# Side-chain replacements in a nanobody against a Fic family protein

A phenylalanine on a helix of the target, a Fic family protein from Gammaproteobacteria, met both CDR1 and CDR3 of the starting nanobody. All structures and outcomes below were computed, and none was verified by measurement.

Target sequence: MFPPPNELQSYLLNLKKTFLPCTYIRRENTLEAITIVHVELILIHPFREGNGRLSRLLADVMAVQAGFQPLDYESWTQHLEQYIAAIHAELNLNYEPMKYWVNEALKAN

Starting nanobody: EVQLVESGGGLVQPGRSLTLSCAASGFIFFFYAMGWYRQAPGKQRELVAAIINDETTYADSVKGRFTISRDNAKNSIYLQMNSLRPEDTALYYCAKAKRPLPLKFDPNAFNYWGQGTQVTVSS

Predicted complex (target, then binder):
């Protein structure tokens, strides 16, 4: 599901308003916020290319804002097919697979 | 699990006011858009009001009379209903969006409803 161009700016602004700054006290809130923002940014695909890199950069910024180290993406690289499947699960409004992979990336914290 | 508990309904005379409340639990409340739906007997459920961050939207039939608000500290939303009319008689449902940020006024954007609270406007 992708917003029309005239709605894209409004959608991104609301994403920012809802989830940023990522200064939540509870780890569970940080985990869910990073998960949602990461998948939503990949799926709305605001740029021609680099959306995966941008979404990971933003996830790192959010982790640091919440007091964690930047994410460790080794598990995603090792399990690339499952990570990609987690992105597709959000098309059916299921964030749980991506939440698992974001949690794996946050484990060093 | 998602739980939405509506309250504040009742029998009121035309022209009077009511405030509906909805207490939410089982999810990170302030991450999600919330709304109020209503269903009159023999009618389809219709969206009455929705709130996304600080943005509110209303059905044309209630604009100027109803106000949705939210209190993130209390995990609650409210519907202030003024100048009530007999046609406002319905079961009112609190609703949580499927996605944190639903596309503008999609009637299928909300997938969790409470049990509802009855509002009856009659002389």
């Amino acid at each position: 599901m992708f917003p029309p161009p005239n709605e894209l700016q409004s959608y991104l602004l609301n994403l920012k308003k809802t989830f940023l700054p990522c200064t939540y006290i509870r780890r569970e809130n940080t985990l869910e916020a990073i998960t949602i923002v990461h998948v939503e940014l990949i799926l709305i695909h605001p740029f021609r290319e680099g959306n995966g890199r941008l979404s990971r950069l933003l996830a790192d910024v959010m982790a640091v804002q919440a007091g964690f180290q930047p994410l460790d993406y080794e598990s995603w690289t090792q399990h690339l097919e499952q990570y990609i499947a987690a992105i597709h699960a959000e098309l059916n409004l299921n964030y749980e697979p991506m939440k698992y992979w974001v949690n794996e990336a946050l484990k060093a914290n | 699990e998602v739980q939405l508990v509506e309250s504040g309904g009742g029998l009121v005379q035309p022209g009077r006011s009511l405030t509906l409340s909805c207490a939410a639990s089982g999810f990170i409340f302030f991450f999600y858009a919330m709304g109020w739906y209503r269903q009159a007997p023999g009618k389809q459920r219709e969206l009455v009001a929705a709130i996304i961050n600080d943005e509110t939207t209303y059905a044309d039939s209630v604009k100027g009379r109803f106000t949705i608000s939210r209190d993130n500290a209390k995990n609650s939303i409210y519907l202030q209903m003024n100048s009530l009319r007999p046609e406002d008689t319905a079961l009112y449902y609190c609703a949580k969006a499927k996605r944190p940020l639903p596309l503008k006024f999609d009637p299928n954007a909300f997938n969790y409803w409470g049990q509802g609270t009855q509002v009856t406007v009659s002389s």

Numbering is sequential along each chain, not by an antibody scheme. That phenylalanine, target Phe19, contacted binder Phe31 and Pro100, while CDR2 met target Asn14, Lys17 and Thr18. Each step was compared with the running best, and only advantageous steps were carried forward.

## Step 1: E55R

E55R in CDR2 was predicted to be damaging. Binder Glu55 had only grazed target Asn14, yet the arginine variant could not be placed reliably. So light a contact does not explain the loss.

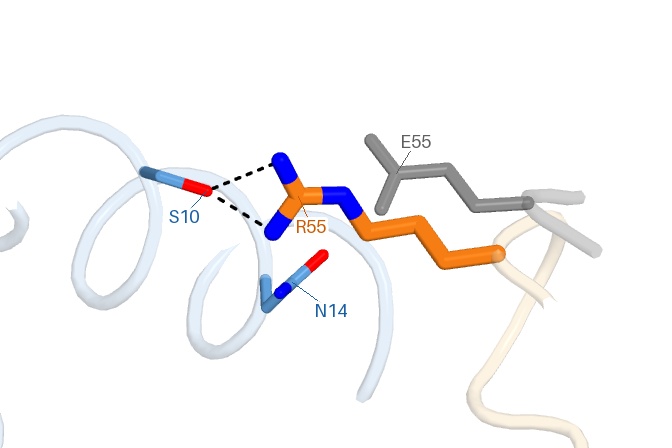
E55R is shown with the old side chain in gray, the new one in orange, and target Ser10 and Asn14 in blue. In every panel, a dashed line is a polar contact in that particular model; the text goes by what most predictions agree on, which may be fewer bonds.

## Step 2: F30S

F30S in CDR1 was predicted to be advantageous and was kept. Binder Phe30 had rested against target Tyr24, whereas serine only brushed target Thr18. The ring was evidently dispensable, although the contacts do not show why removing it helped.

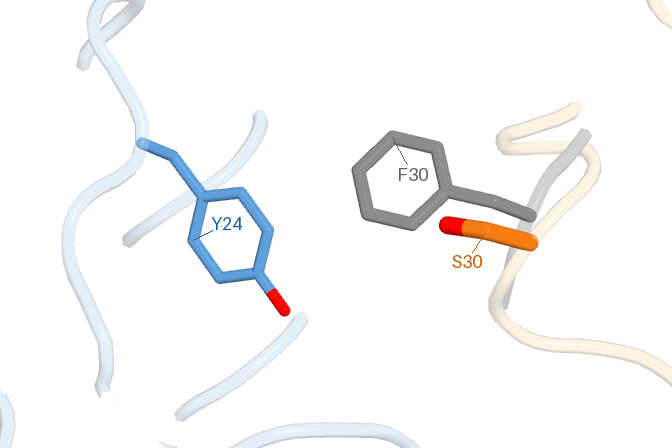
F30S is shown beside target Tyr24.

## Step 3: I28V+R99Y

The prediction for I28V+R99Y was damaging. Binder Val28 retained isoleucine's contact with target Asn29 but not with Glu32. In CDR3, Tyr99 still met target Leu93 but lacked arginine's salt bridges to target Glu40 and Glu90. Binder Lys98 and Leu101 also lost contact with target Leu93 and Tyr11, respectively. The missing charge is a plausible cause, but neither replacement was isolated.

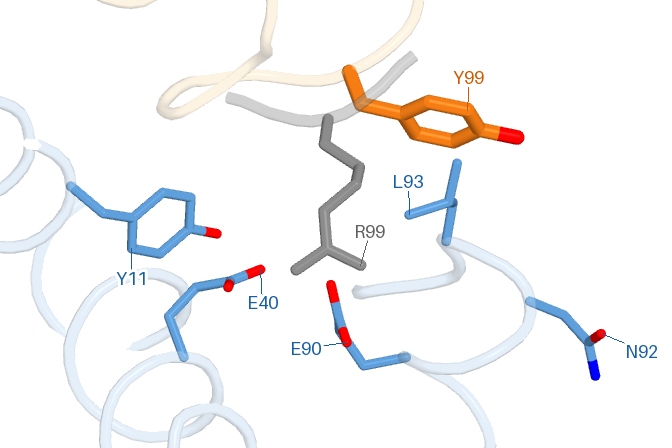
R99Y is shown with target Glu40, Glu90 and Leu93.

## Step 4: F31L+L103I

F31L+L103I was predicted to be severely damaging. Binder Phe31 had nestled among target Phe19, Tyr24, Glu32 and Ala33, and binder Leu103 had lain against target Met1, Pro3 and Tyr11. The variant had no dependable position on the target, and altered packing at either site could have been responsible.

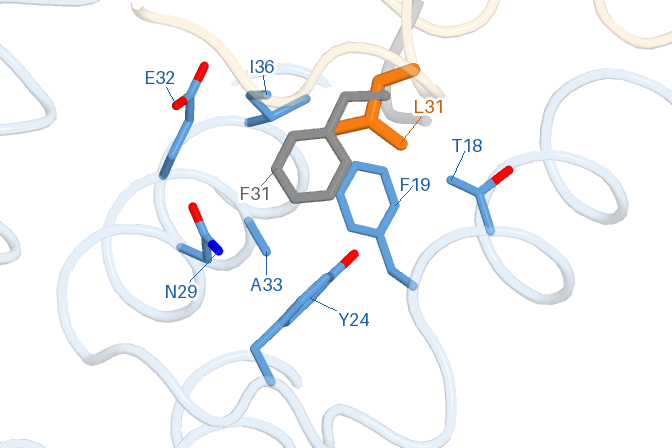
F31L is shown among target Phe19, Tyr24, Glu32 and Ala33.

## Step 5: F31L+N108D

Severe damage was also predicted for F31L+N108D, and its binding geometry was uncertain. Binder Asn108 had made no persistent target contact, so suspicion fell mainly on position 31. Leucine is hydrophobic but lacks the flat ring that probably suited target Phe19 and Tyr24.

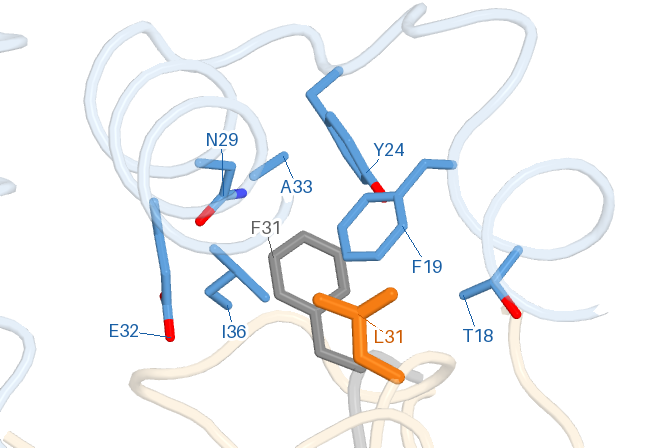
F31L is shown with target Phe19, Tyr24 and their neighbors.

## Step 6: I28T+N53G

I28T+N53G, predicted to be advantageous, entered the running best. Binder Thr28 exchanged isoleucine's packing on target Asn29 and Glu32 for a hydrogen bond to Glu32, a natural partner for a hydroxyl. Binder Gly53 gave up asparagine's hydrogen bonds to target Asn14 and Thr18 and its contact with Lys17.

Elsewhere, binder Glu55 gained a hydrogen bond to target Ser10, binder Pro100 regained contact with target Phe19, and binder Leu103 left target Tyr11. The benefit could not be assigned to either replacement alone.

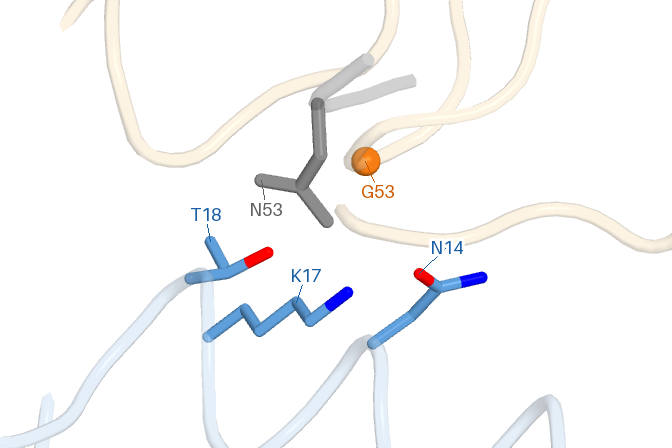
N53G is shown with target Asn14, Lys17 and Thr18.

## Step 7: T57Y

T57Y was predicted to be tolerated, leaving the design about level, and was not kept. Neither side chain at this CDR2 position engaged the target consistently, which fit the neutral result.

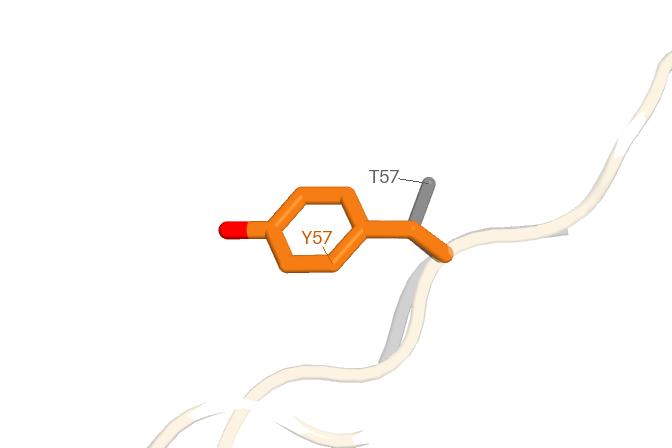
T57Y is shown with no target residue near enough to draw.

## Step 8: Y32V+R99L

Together, Y32V+R99L were predicted to be severely damaging. Binder Tyr32 had hydrogen-bonded to target Glu32, and binder Arg99 had paired with target Glu40 and Glu90. No reliable complex emerged, possibly because two nonpolar side chains could satisfy none of these carboxylates.

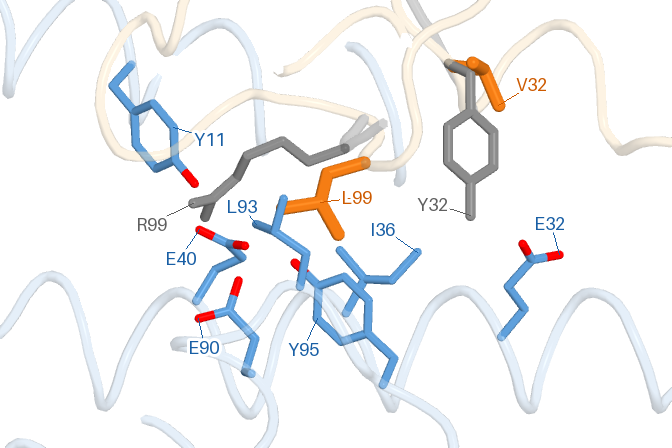
Y32V+R99L is shown with target Glu32, Glu40, Glu90 and Leu93.

## Step 9: S30T+F31W

For S30T+F31W, the predicted damage was large. Binder Ser30 had only skimmed target Thr18, whereas Phe31 had been surrounded by target side chains. The variant could not be positioned with confidence. Tryptophan may have been too bulky, although a contribution from threonine was not excluded.

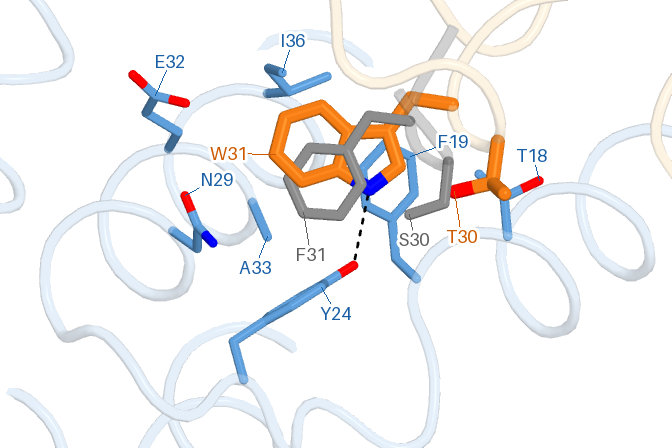
S30T+F31W is shown with target Thr18, Phe19, Tyr24 and Ala33.

## Step 10: L101I

L101I in CDR3 was predicted to be advantageous and was carried forward. Isoleucine touched the same target residues as leucine, Tyr11, Asn14 and Leu15, while binder Glu55 lost its hydrogen bond to target Ser10. Branching nearer the backbone may have fitted this helix face better, but the contacts alone do not explain the gain.

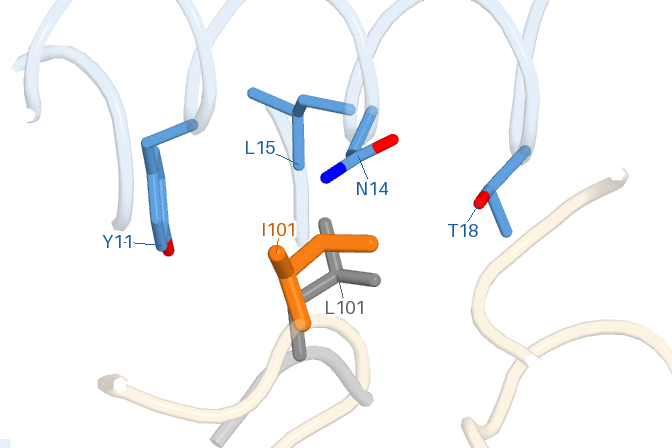
L101I is shown against target Tyr11, Asn14, Leu15 and Thr18.

## Step 11: R99K

R99K was predicted to be tolerated, with no clear change, so arginine stayed. Lysine preserved the salt bridges to target Glu40 and Glu90 and the packing against Leu93. This suggested that a long, positive side chain mattered more than arginine's particular head group.

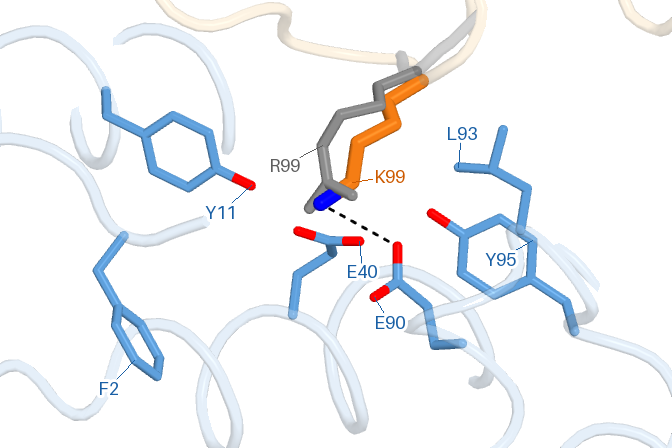
R99K is shown with target Glu40, Glu90 and Leu93.

## Step 12: F31L+Y32T

A strongly damaging effect was predicted for F31L+Y32T, which lacked a trustworthy placement. In the running best, binder Tyr32 made only glancing contact with target Glu32, Ile36 and Tyr95. Loss of the well-packed Phe31 was therefore the likelier cause, though both rings were removed together.

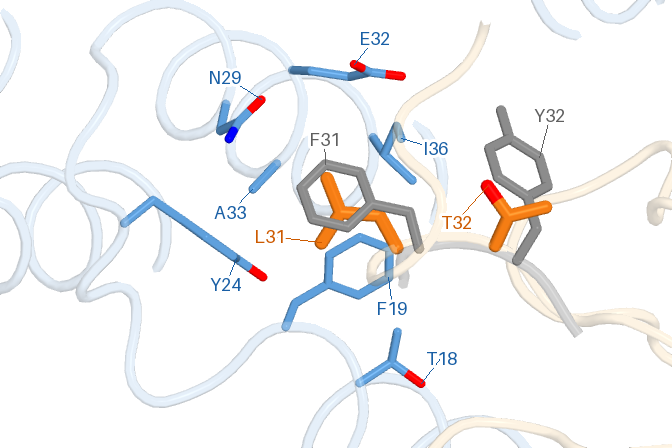
F31L+Y32T is shown with target Phe19, Tyr24, Glu32 and Ile36.

## Step 13: T28L+F31L

T28L+F31L was likewise predicted to be severely damaging, and its arrangement on the target was unresolved. Leucine could not reproduce the hydrogen bond from binder Thr28 to target Glu32, which may have compounded the loss of aromatic packing at binder position 31.

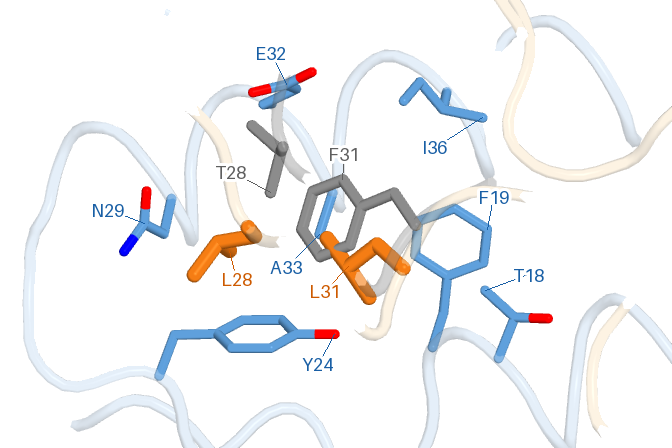
T28L+F31L is shown with target Phe19, Tyr24, Asn29 and Glu32.

## Step 14: S30A+G53A

The prediction for S30A+G53A was advantageous, and both replacements were kept. Binder Ala30, like serine, scarcely reached target Thr18. Binder Ala53 packed against target Asn14 and Lys17, where glycine had merely brushed Thr18. The added methyl group offered a plausible explanation, but it was not tested alone.

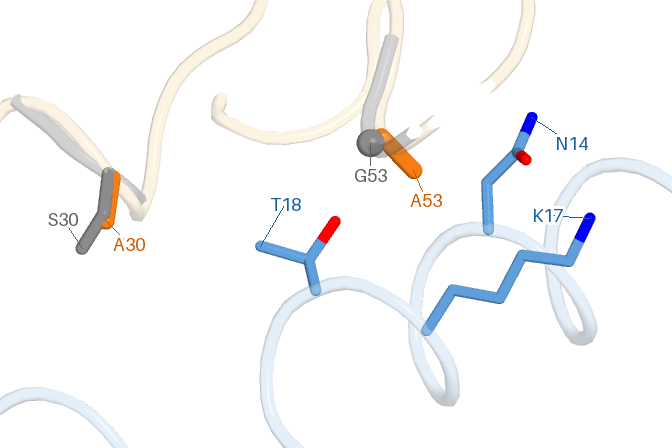
S30A+G53A is shown with target Asn14, Lys17 and Thr18.

## Step 15: Y32W+R99D

Y32W+R99D was predicted to be damaging. Binder Trp32 kept tyrosine's faint contacts with target Glu32, Ile36 and Tyr95. Binder Asp99 put a negative charge near target Glu40 and Glu90 in place of the salt bridges, so repulsion probably contributed.

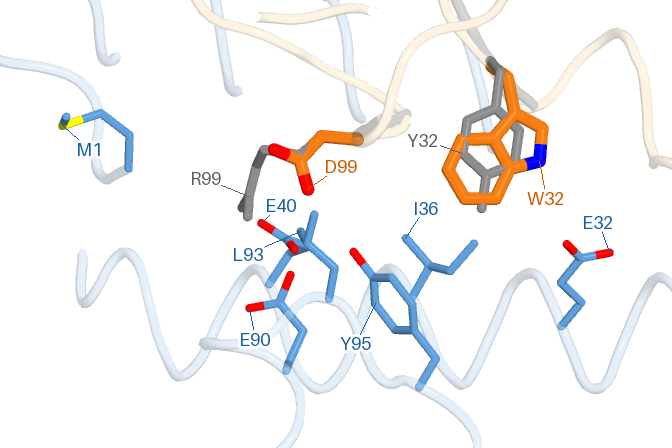
Y32W+R99D is shown with target Glu32, Glu40, Glu90 and Tyr95.

## Step 16: I101M

I101M came out as damaging in the prediction. Methionine retained the contacts with target Tyr11, Asn14 and Leu15 and also reached Thr18. Binder Glu55 recovered its hydrogen bond to target Serine 10, but binder Lys104 lost contact with target Glu7. The longer, more flexible side chain may have fitted less snugly despite its wider reach.

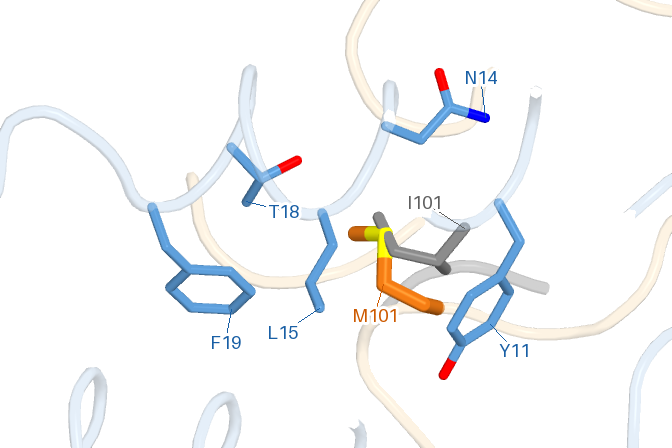
I101M is shown with target Tyr11, Asn14, Leu15, Thr18 and Phe19.

## The final design

The best design came from step 14 and carried I28T+F30A+N53A+L101I relative to the start. It was predicted to be far better than the starting nanobody, with a confidently modelled interface.

Final nanobody: EVQLVESGGGLVQPGRSLTLSCAASGFTFAFYAMGWYRQAPGKQRELVAAIIADETTYADSVKGRFTISRDNAKNSIYLQMNSLRPEDTALYYCAKAKRPIPLKFDPNAFNYWGQGTQVTVSS

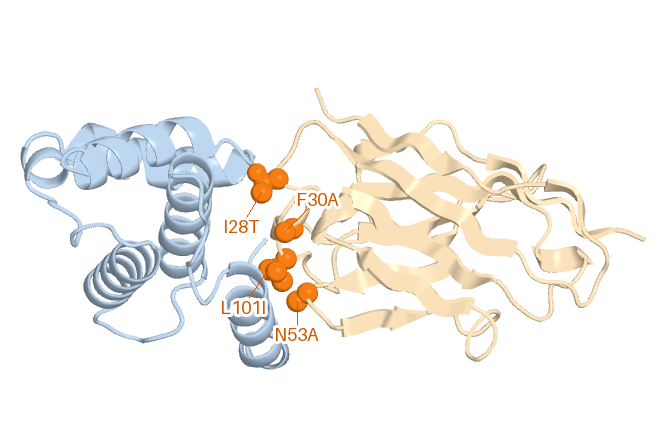
The final complex is shown with the target in pale blue, the binder in pale orange, and side chains that differ from the start as orange spheres.

## What the predictions favored

In CDR1, the predictions favored phenylalanine at binder position 31, against target Phe19, Tyr24, Glu32 and Ala33. Every variant with leucine or tryptophan there fared far worse, although each carried a second replacement. A small residue was preferred to phenylalanine at binder position 30, and the best design used Thr28 to hydrogen-bond to target Glu32.

In CDR2, the favored design placed a small Ala53 against target Asn14 and Lys17, with binder Asp54 forming a salt bridge to Lys17 and binder Glu55 a hydrogen bond to Asn14.

In CDR3, the predictions favored arginine or lysine at position 99, facing target Glu40 and Glu90. Isoleucine was preferred at position 101, on the helix bearing target Tyr11 and Leu15. Binder Pro100 covered target Phe19 and Ile36, while binder Leu103 and Phe105 lay along the target's N-terminal loop.

The predictions argued against changing the ring at binder position 31, removing or reversing the charge at 99, and introducing arginine at 55 or methionine at 101.